Client: The target is an Rrf2 family protein from Lentisphaera, possibly just one domain of it: MRLNLKTDYALRILLHAAKNKEKLITSTEVSERYNITQANVTQIVNALKKKGYLNVKRGRYGGGFTLSDPPEEMRIGNIIKDIEPDLDLVQCFNNERNTCPVIDSCKLAGLMYSGLNAFLEKMNEQTLADII

The starting nanobody is: QVQLVESGGGLVQAGGSLRLSCAASGAIDSLLRMTWFRQAPGKEREFVAAVNLRSGILTYLPSVKGRFTISRDNAKNTVYLQMSSLKPEDTAVYYCGGVEGGYIKDEEDYDYWGQGTQVTVSS

Here is the predicted structure of the unmutated complex.
């Protein structure tokens, strides 16, 4: 199973913000600390703002961002589910087509989704605050 | 501009239940969070519970956690506070606040407020 690299970066950005919740976090400090391009940091921060995880503030000498909610309430599995664009482990349908053409393939899809849910449930045992 | 209207307050015996409603109207797509605060006579306004409308994160004041539940009905643009096991110290005017961005506890960050609804819990 593979998570998008942007999901890993998003979690690192949120963890950094949780560790530093008393100050405004800049895209530059994140880019330098985690070796992520400035463009990727900006894209991920905007996605996190849209999902309600970050507040983005503009400033004359350095805009930045902060967490929107207490890190004690931010479950890791729920964050992964919100951010990861492709949690579809098996393509059974489609385009309308798509769809599972054989029963063994449907059972495999069911097993794959059960494994994904177990992964997300395990991740949900922890919050951002638990893994600072 | 967002308008918030609370309802559902009243008089209830200790141990009883009430459900408060906060209906939002206007430019509601801009809201990040809707929050219940309360203010007892002579006291400062106190955070009670919030829902982040974008992430779904729920947050509660520790003294009400387990007794109060915040929820929402997106079709009606309404947030509810289900209050159970009510105690006399829960007596207050309950306010609904709305914010487009900012941290959850800081009432000065809230852009919109309702008029409040009285909850009185008798012993």
């Amino acid at each position: 199973m593979r998570l998008n690299l942007k999901t890993d970066y998003a979690l690192r950005i949120l963890l950094h913000a949780a560790k530093n919740k008393e100050k405004l976090i800049t895209s530059t400090e994140v880019s330098e600390r985690y070796n992520i391009t400035q463009a990727n940091v900006t894209q991920i921060v905007n996605a996190l703002k849209k999902k309600g995880y970050l507040n983005v503030k503009r400033g004359r000498y350095g805009g930045g961002f902060t967490l929107s909610d207490p890190p004690e309430e931010m479950r890791i599995g729920n964050i992964i589910k919100d951010i990861e664009p492709d949690l579809d482990l098996v393509q059974c349908f489609n385009n309308e087509r798509n769809t599972c053409p054989v029963i063994d393939s449907c059972k495999l899809a069911g097993l794959m989704y059960s494994g994904l849910n177990a992964f997300l449930e395990k991740m949900n045992e922890q919050t951002l605050a638990d893994i600072i | 501009q967002v308008q918030l209207v609370e309802s559902g307050g009243g008089l209830v015996q200790a141990g009883g239940s009430l459900r408060l409603s906060c209906a939002a109207s206007g430019a509601i797509d801009s809201l990040l969070r809707m929050t219940w605060f309360r203010q007892a006579p002579g006291k400062e306004r106190e955070f009670v519970a919030a829902v982040n409308l974008r992430s779904g994160i729920l947050t509660y004041l520790p003294s009400v956690k387990g007794r109060f539940t915040i929820s929402r009905d997106n079709a009606k643009n309404t947030v509810y506070l289900q209050m159970s096991s009510l105690k006399p110290e829960d007596t207050a005017v309950y306010y609904c606040g709305g914010v487009e961005g900012g941290y959850i506890k800081d009432e000065e960050d809230y852009d919109y407020w309702g008029q409040g609804t009285q909850v009185t819990v008798s012993s």

Where does it sit?

Consultant: Mainly against two stretches of the target: Lys49 to Lys57, running from a helix through a loop into a strand, and Leu67 to Met74, running from a strand through a loop into a helix. All structures and outcomes here are computed, not measured. Numbering is sequential along each chain, without an antibody scheme.

Client: What does Arg33→Tyr do in the binder's CDR1?

Consultant: It gives a large predicted loss against the start, our reference until something beats it. Arg33 forms a salt bridge with target Asp69 and hydrogen-bonds to the backbone of target Ser68. Tyrosine lacks the positive charge, which may be why the mutant has no reliable placement.

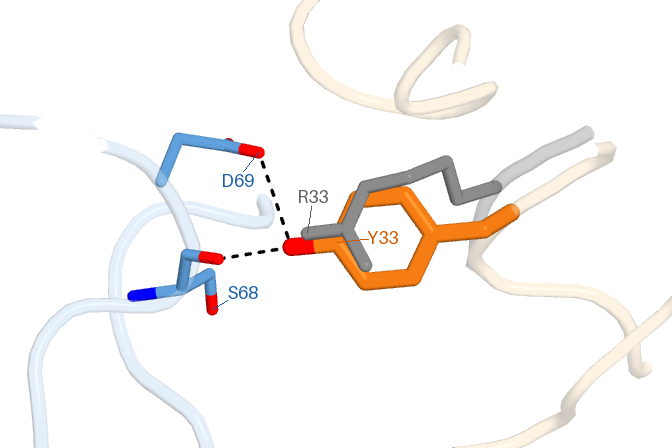
Arg33→Tyr, with the old side chain gray, the new one orange, and target Ser68 and Asp69 blue. Each close-up shows one of several predicted models, with close polar atoms joined by dashes; the text counts only contacts that most of the models share.

Client: And Ser55→Asn, in CDR2?

Consultant: It comes out ahead in the prediction and becomes the reference. Serine makes a backbone-to-backbone hydrogen bond with target Lys51 and rests against target Tyr53. Asparagine keeps that packing and bonds to the backbones of both Lys51 and Gly52. Its longer amide side chain probably suits the exposed backbone where the target's helix ends.

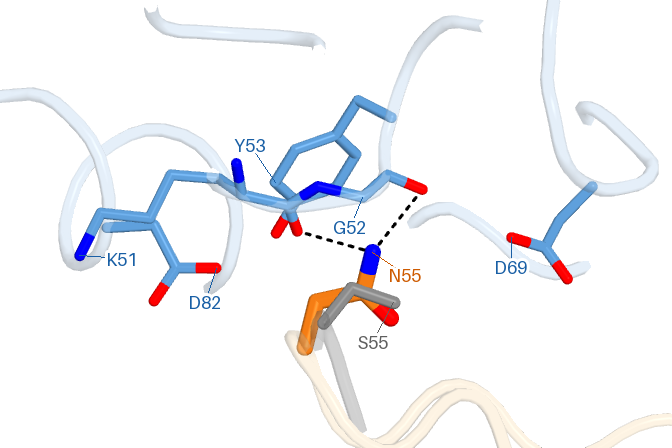
Ser55→Asn beside target Lys51, Gly52, Tyr53, Asp69 and Asp82.

Client: What about Asn55→Gly at that same position?

Consultant: That mutant falls far behind in the prediction, and its position on the target is uncertain. Glycine leaves no side chain to meet target Tyr53 or the backbone of Lys51 and Gly52, and it may also loosen CDR2.

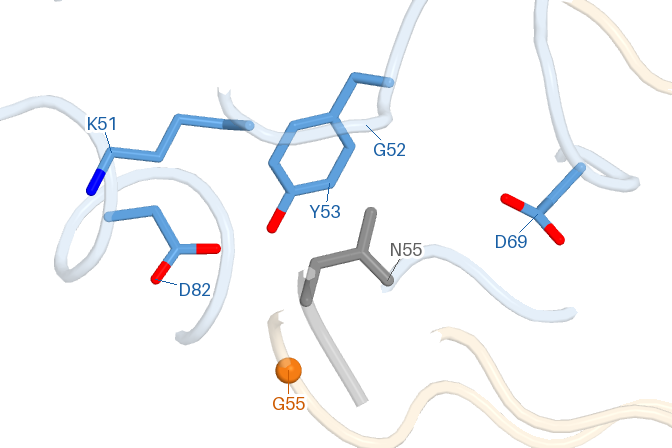
Asn55→Gly, overlaid on the reference pose, near target Lys51, Gly52 and Tyr53.

Client: How does Gly101→Asn in CDR3 fare?

Consultant: It is a predicted gain, so the reference now carries both asparagines. Glycine only grazes the target's Asn55, whereas the new residue packs against it and hydrogen-bonds to the backbone of target Val56. The added side chain seems to bridge a gap to that strand.

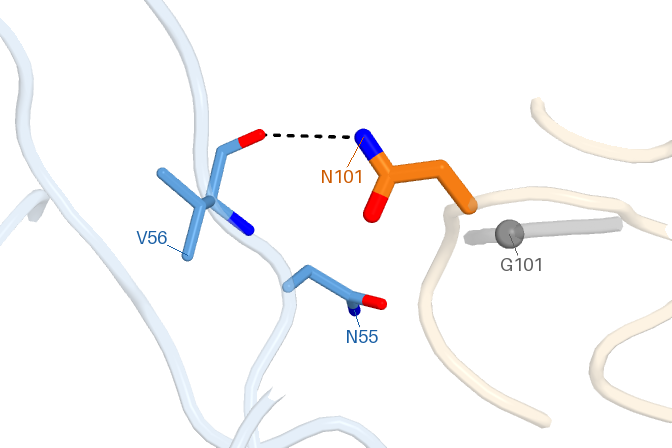
Gly101→Asn beside target Asn55 and Val56.

Client: What does Arg33→Tyr do on this reference?

Consultant: Again the predicted loss is large, with no dependable pose. The two asparagines apparently cannot make up for arginine's links to target Ser68 and Asp69.

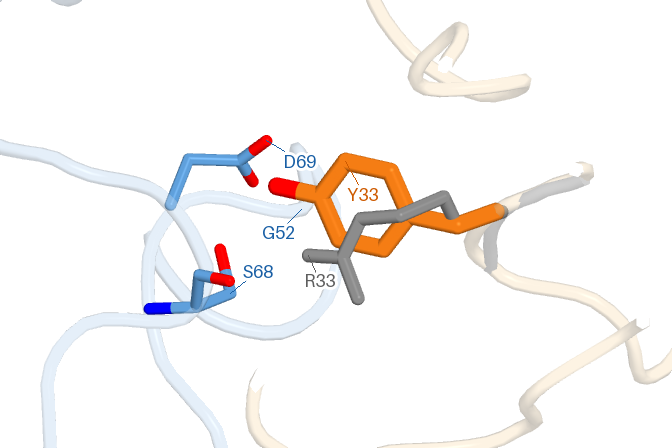
Arg33→Tyr, overlaid on the reference pose, near target Gly52, Ser68 and Asp69.

Client: And Arg54→Asp, in CDR2?

Consultant: The prediction puts it far behind. Arg54 hydrogen-bonds to the backbone of target Lys49 and lies against Lys51 and Gly52. It also sits near Lys49's positive charge, so an acid might look attractive, yet the mutant finds no convincing placement. Aspartate is short and cannot donate that hydrogen bond, which probably matters more than matching the charge.

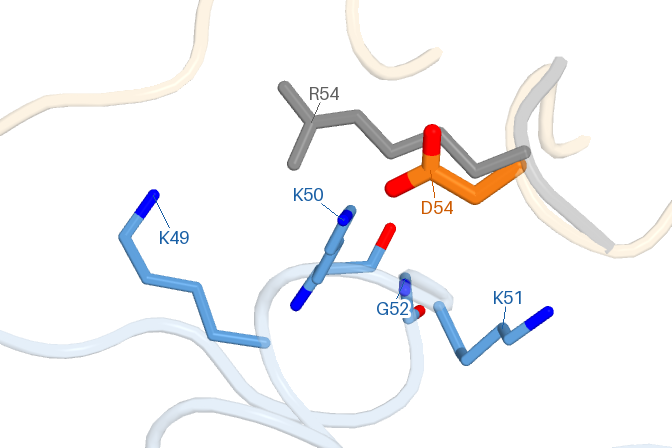
Arg54→Asp, overlaid on the reference pose, near target Lys49, Lys50, Lys51 and Gly52.

Client: What happens with Asn55→Pro in the binder?

Consultant: A large predicted loss follows, and the complex cannot be placed with confidence. Proline has neither a side-chain amide nor a backbone NH, and it restricts the loop's shape. Any of these could disrupt the contacts with target Lys51, Gly52 and Tyr53.

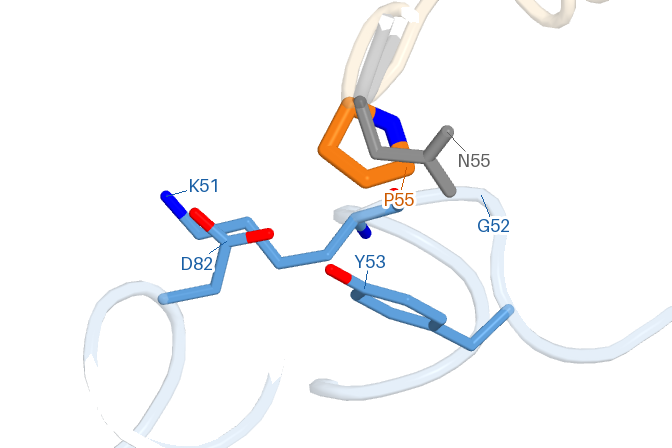
Asn55→Pro, overlaid on the reference pose, near target Lys51, Gly52, Tyr53 and Asp82.

Client: How about Gly102→Gln in CDR3?

Consultant: It comes out far behind in the prediction. Glycine's backbone hydrogen-bonds to target Asn55, while glutamine only brushes Asn55 and Val56. Elsewhere, binder Leu32 leaves target Gly52, binder Arg54 loses its bond to target Lys49, and binder Thr59 leaves target Glu73. This suggests that a side chain here shifts the whole fit.

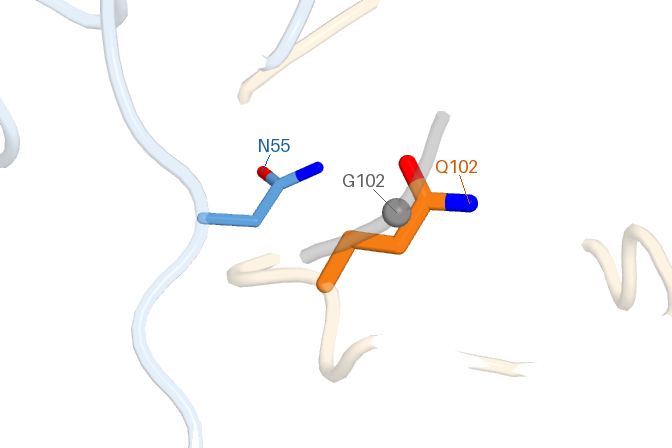
Gly102→Gln beside target Asn55.

Client: And Ile104→Pro, further along CDR3?

Consultant: This brings a predicted gain and joins the two asparagines in the reference. Isoleucine rests on target Pro70; proline rests on both Asp69 and Pro70, although binder Thr59 loses contact with target Glu73. The compact ring may fit this target loop more closely or steady CDR3.

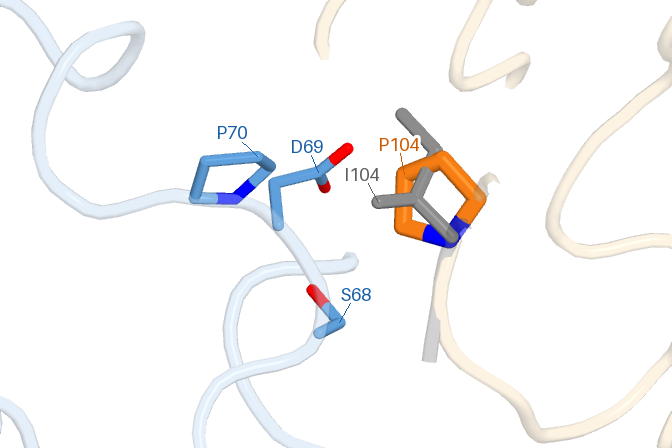
Ile104→Pro beside target Ser68, Asp69 and Pro70.

Client: What does Arg33→Ile do in CDR1?

Consultant: It produces a large predicted loss, leaving no trustworthy pose. Isoleucine's side chain can neither pair with target Asp69 nor bond to the Ser68 backbone. Taken with tyrosine, this suggests that uncharged bulk is a poor substitute here.

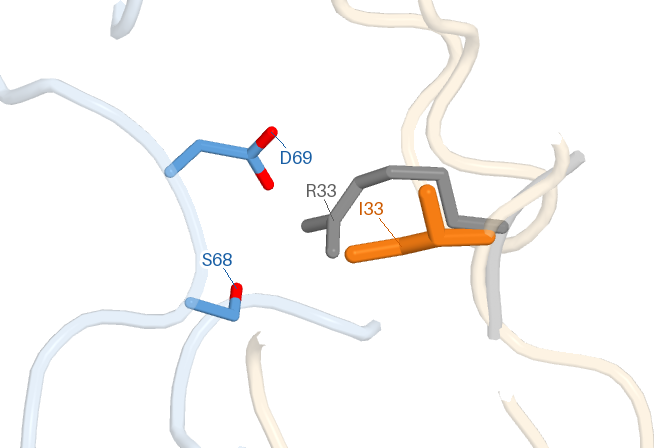
Arg33→Ile, overlaid on the reference pose, near target Ser68 and Asp69.

Client: And Leu58→Met, in CDR2?

Consultant: The prediction is about level, so the reference keeps leucine. Both residues only skim target Glu73, and exchanging hydrophobic side chains at the rim presumably changes little.

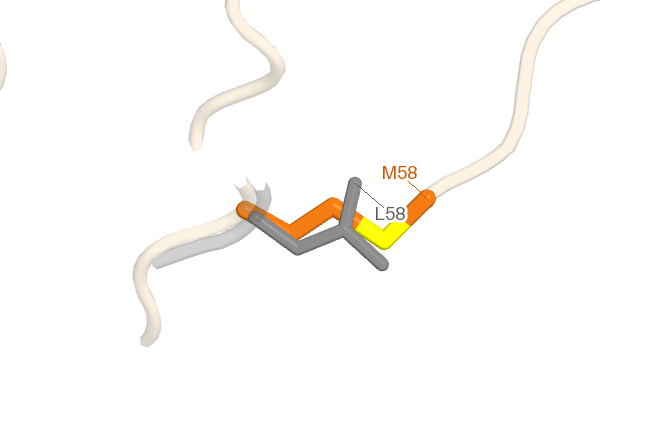
Leu58→Met, with no target residue close enough to draw.

Client: What about Glu108→Asp in CDR3?

Consultant: It is essentially a predicted tie, and glutamate stays. The mutation shortens the side chain while keeping its charge, and neither version makes lasting contact with the target.

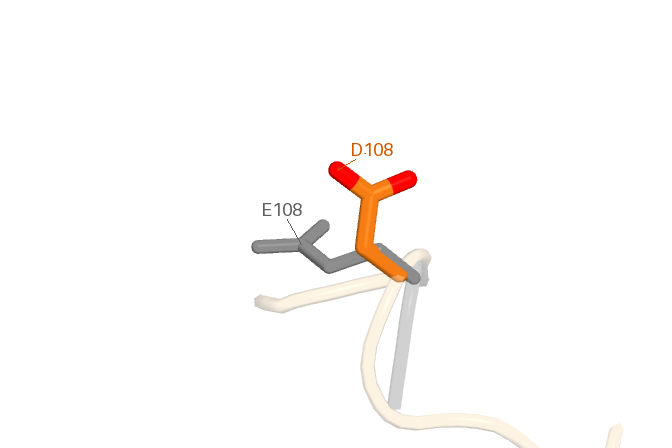
Glu108→Asp, with no target residue near enough to show.

Client: How does Tyr103→Gln fare in the same loop?

Consultant: It comes out roughly even in the prediction and is not kept. Tyrosine lies across target Ser68, Asp69 and Pro70. Glutamine instead hydrogen-bonds to the backbone of target Leu67, while binder Pro104 loses its contact with Asp69. The new bond may offset the lost packing.

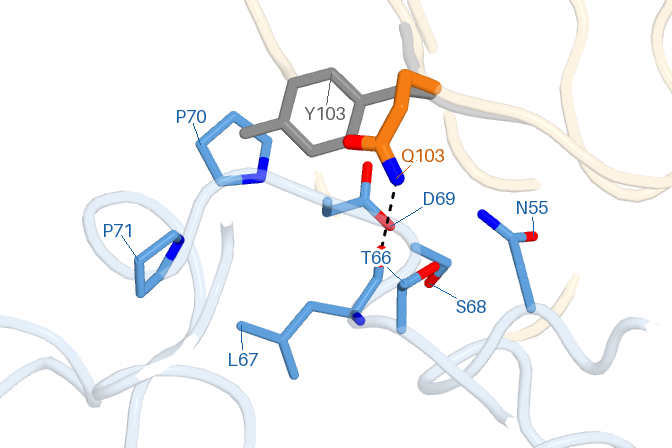
Tyr103→Gln near target Leu67, Ser68, Asp69 and Pro70.

Client: And Arg54→Leu, back in CDR2?

Consultant: The predicted loss is large. Leucine still lies against target Lys51 and Gly52, but the hydrogen bond to the Lys49 backbone is gone. As with aspartate, the likely missing feature is a long side chain that donates hydrogen bonds.

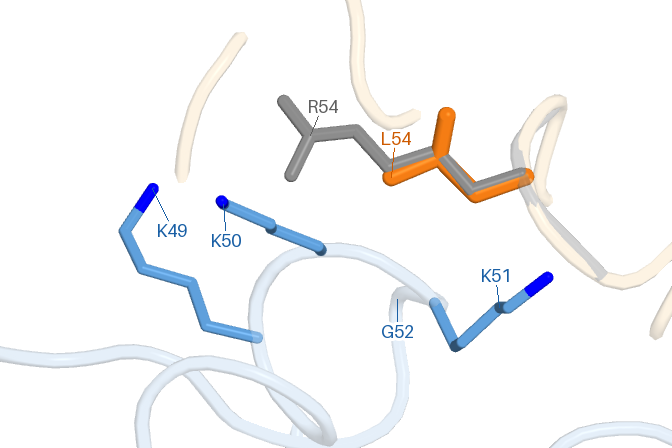
Arg54→Leu beside target Lys49, Lys50, Lys51 and Gly52.

Client: What happens with Gly102→Asn in CDR3?

Consultant: This mutant lands far behind in the prediction. The backbone bond to target Asn55 survives, and binder Lys65 gains a salt bridge with target Glu73. However, binder Leu32, Asn101 and Tyr103 lose their packing against target Gly52, Asn55 and Ser68, respectively. Together with glutamine, this suggests that glycine's small size or backbone freedom lets the other contacts settle.

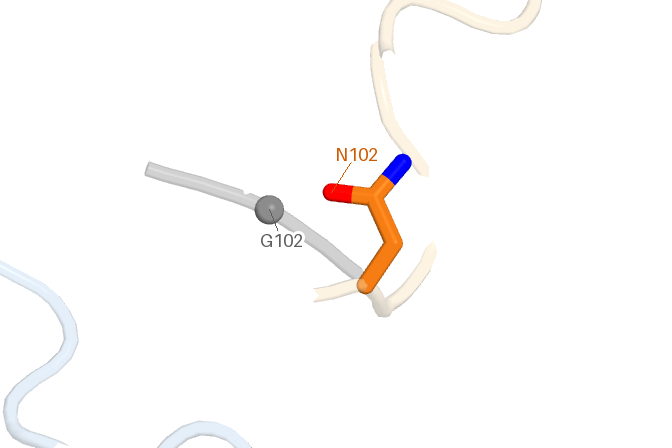
Gly102→Asn, with the old binder overlaid on the new pose and no target residue close enough to draw.

Client: And Leu32→Phe, in CDR1?

Consultant: That is a predicted loss. Phenylalanine keeps leucine's contact with target Gly52 and adds Ser68, but binder Arg54 loses its bond to target Lys49, and binder Pro104 comes away from target Asp69. The larger ring may nudge the other loops out of place.

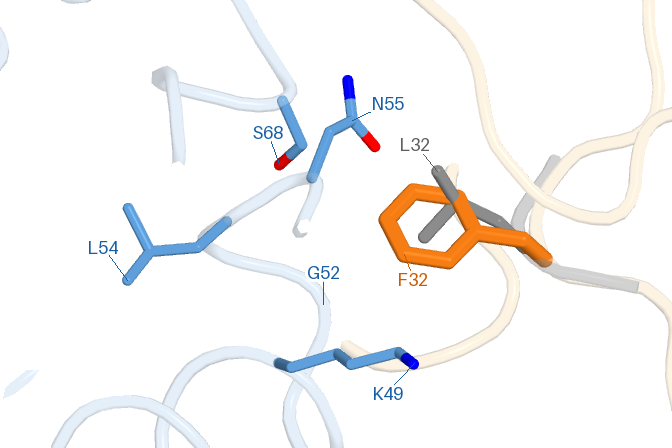
Leu32→Phe near target Lys49, Gly52, Leu54, Asn55 and Ser68.

Client: Which design is best overall?

Consultant: The one with Ser55→Asn, Gly101→Asn and Ile104→Pro. It comes out far ahead of the start in the prediction, with a confidently modelled interface. Its sequence is: QVQLVESGGGLVQAGGSLRLSCAASGAIDSLLRMTWFRQAPGKEREFVAAVNLRNGILTYLPSVKGRFTISRDNAKNTVYLQMSSLKPEDTAVYYCGGVENGYPKDEEDYDYWGQGTQVTVSS

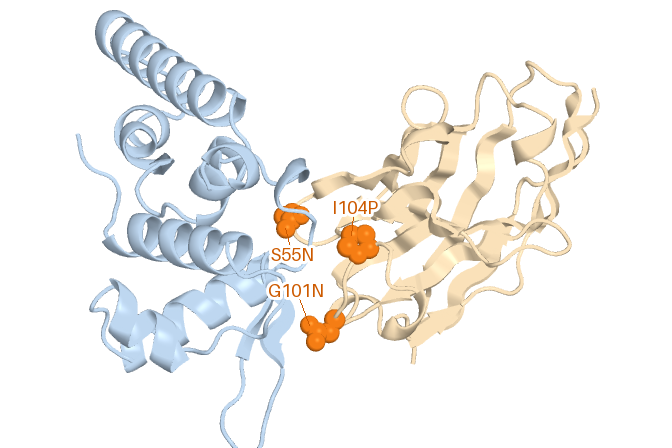
The final complex, with the target pale blue, the binder pale orange and the side chains changed from the start as orange spheres.

Client: So what does this target want from a binder?

Consultant: The predictions favor hydrogen bonds to its exposed backbone, supported by a salt bridge and close packing. In CDR1, that means the long, positive Arg33 reaching target Ser68 and Asp69, with leucine preferred over phenylalanine at 32. In CDR2, Asn52, Arg54 and Asn55 bond to the target backbone between Lys49 and Gly52. Binder Asn52 also bonds to target Asp69, and binder Ile57 covers target Tyr53, Asp69, Glu73 and Met74, though neither binder position is varied here.

In CDR3, they favor asparagine at 101, which still packs against target Asn55 in the final model, although its bond to Val56 no longer appears. They also favor glycine at 102, and proline at 104 against target Asp69 and Pro70. Position 103 accepts tyrosine or glutamine, while 58 and 108 tolerate conservative mutations.

They argue against uncharged bulk at 33, short acidic or hydrophobic residues at 54, glycine or proline at 55, and added side chains at 102. They also disfavor adding a contact at the expense of the central ones already there.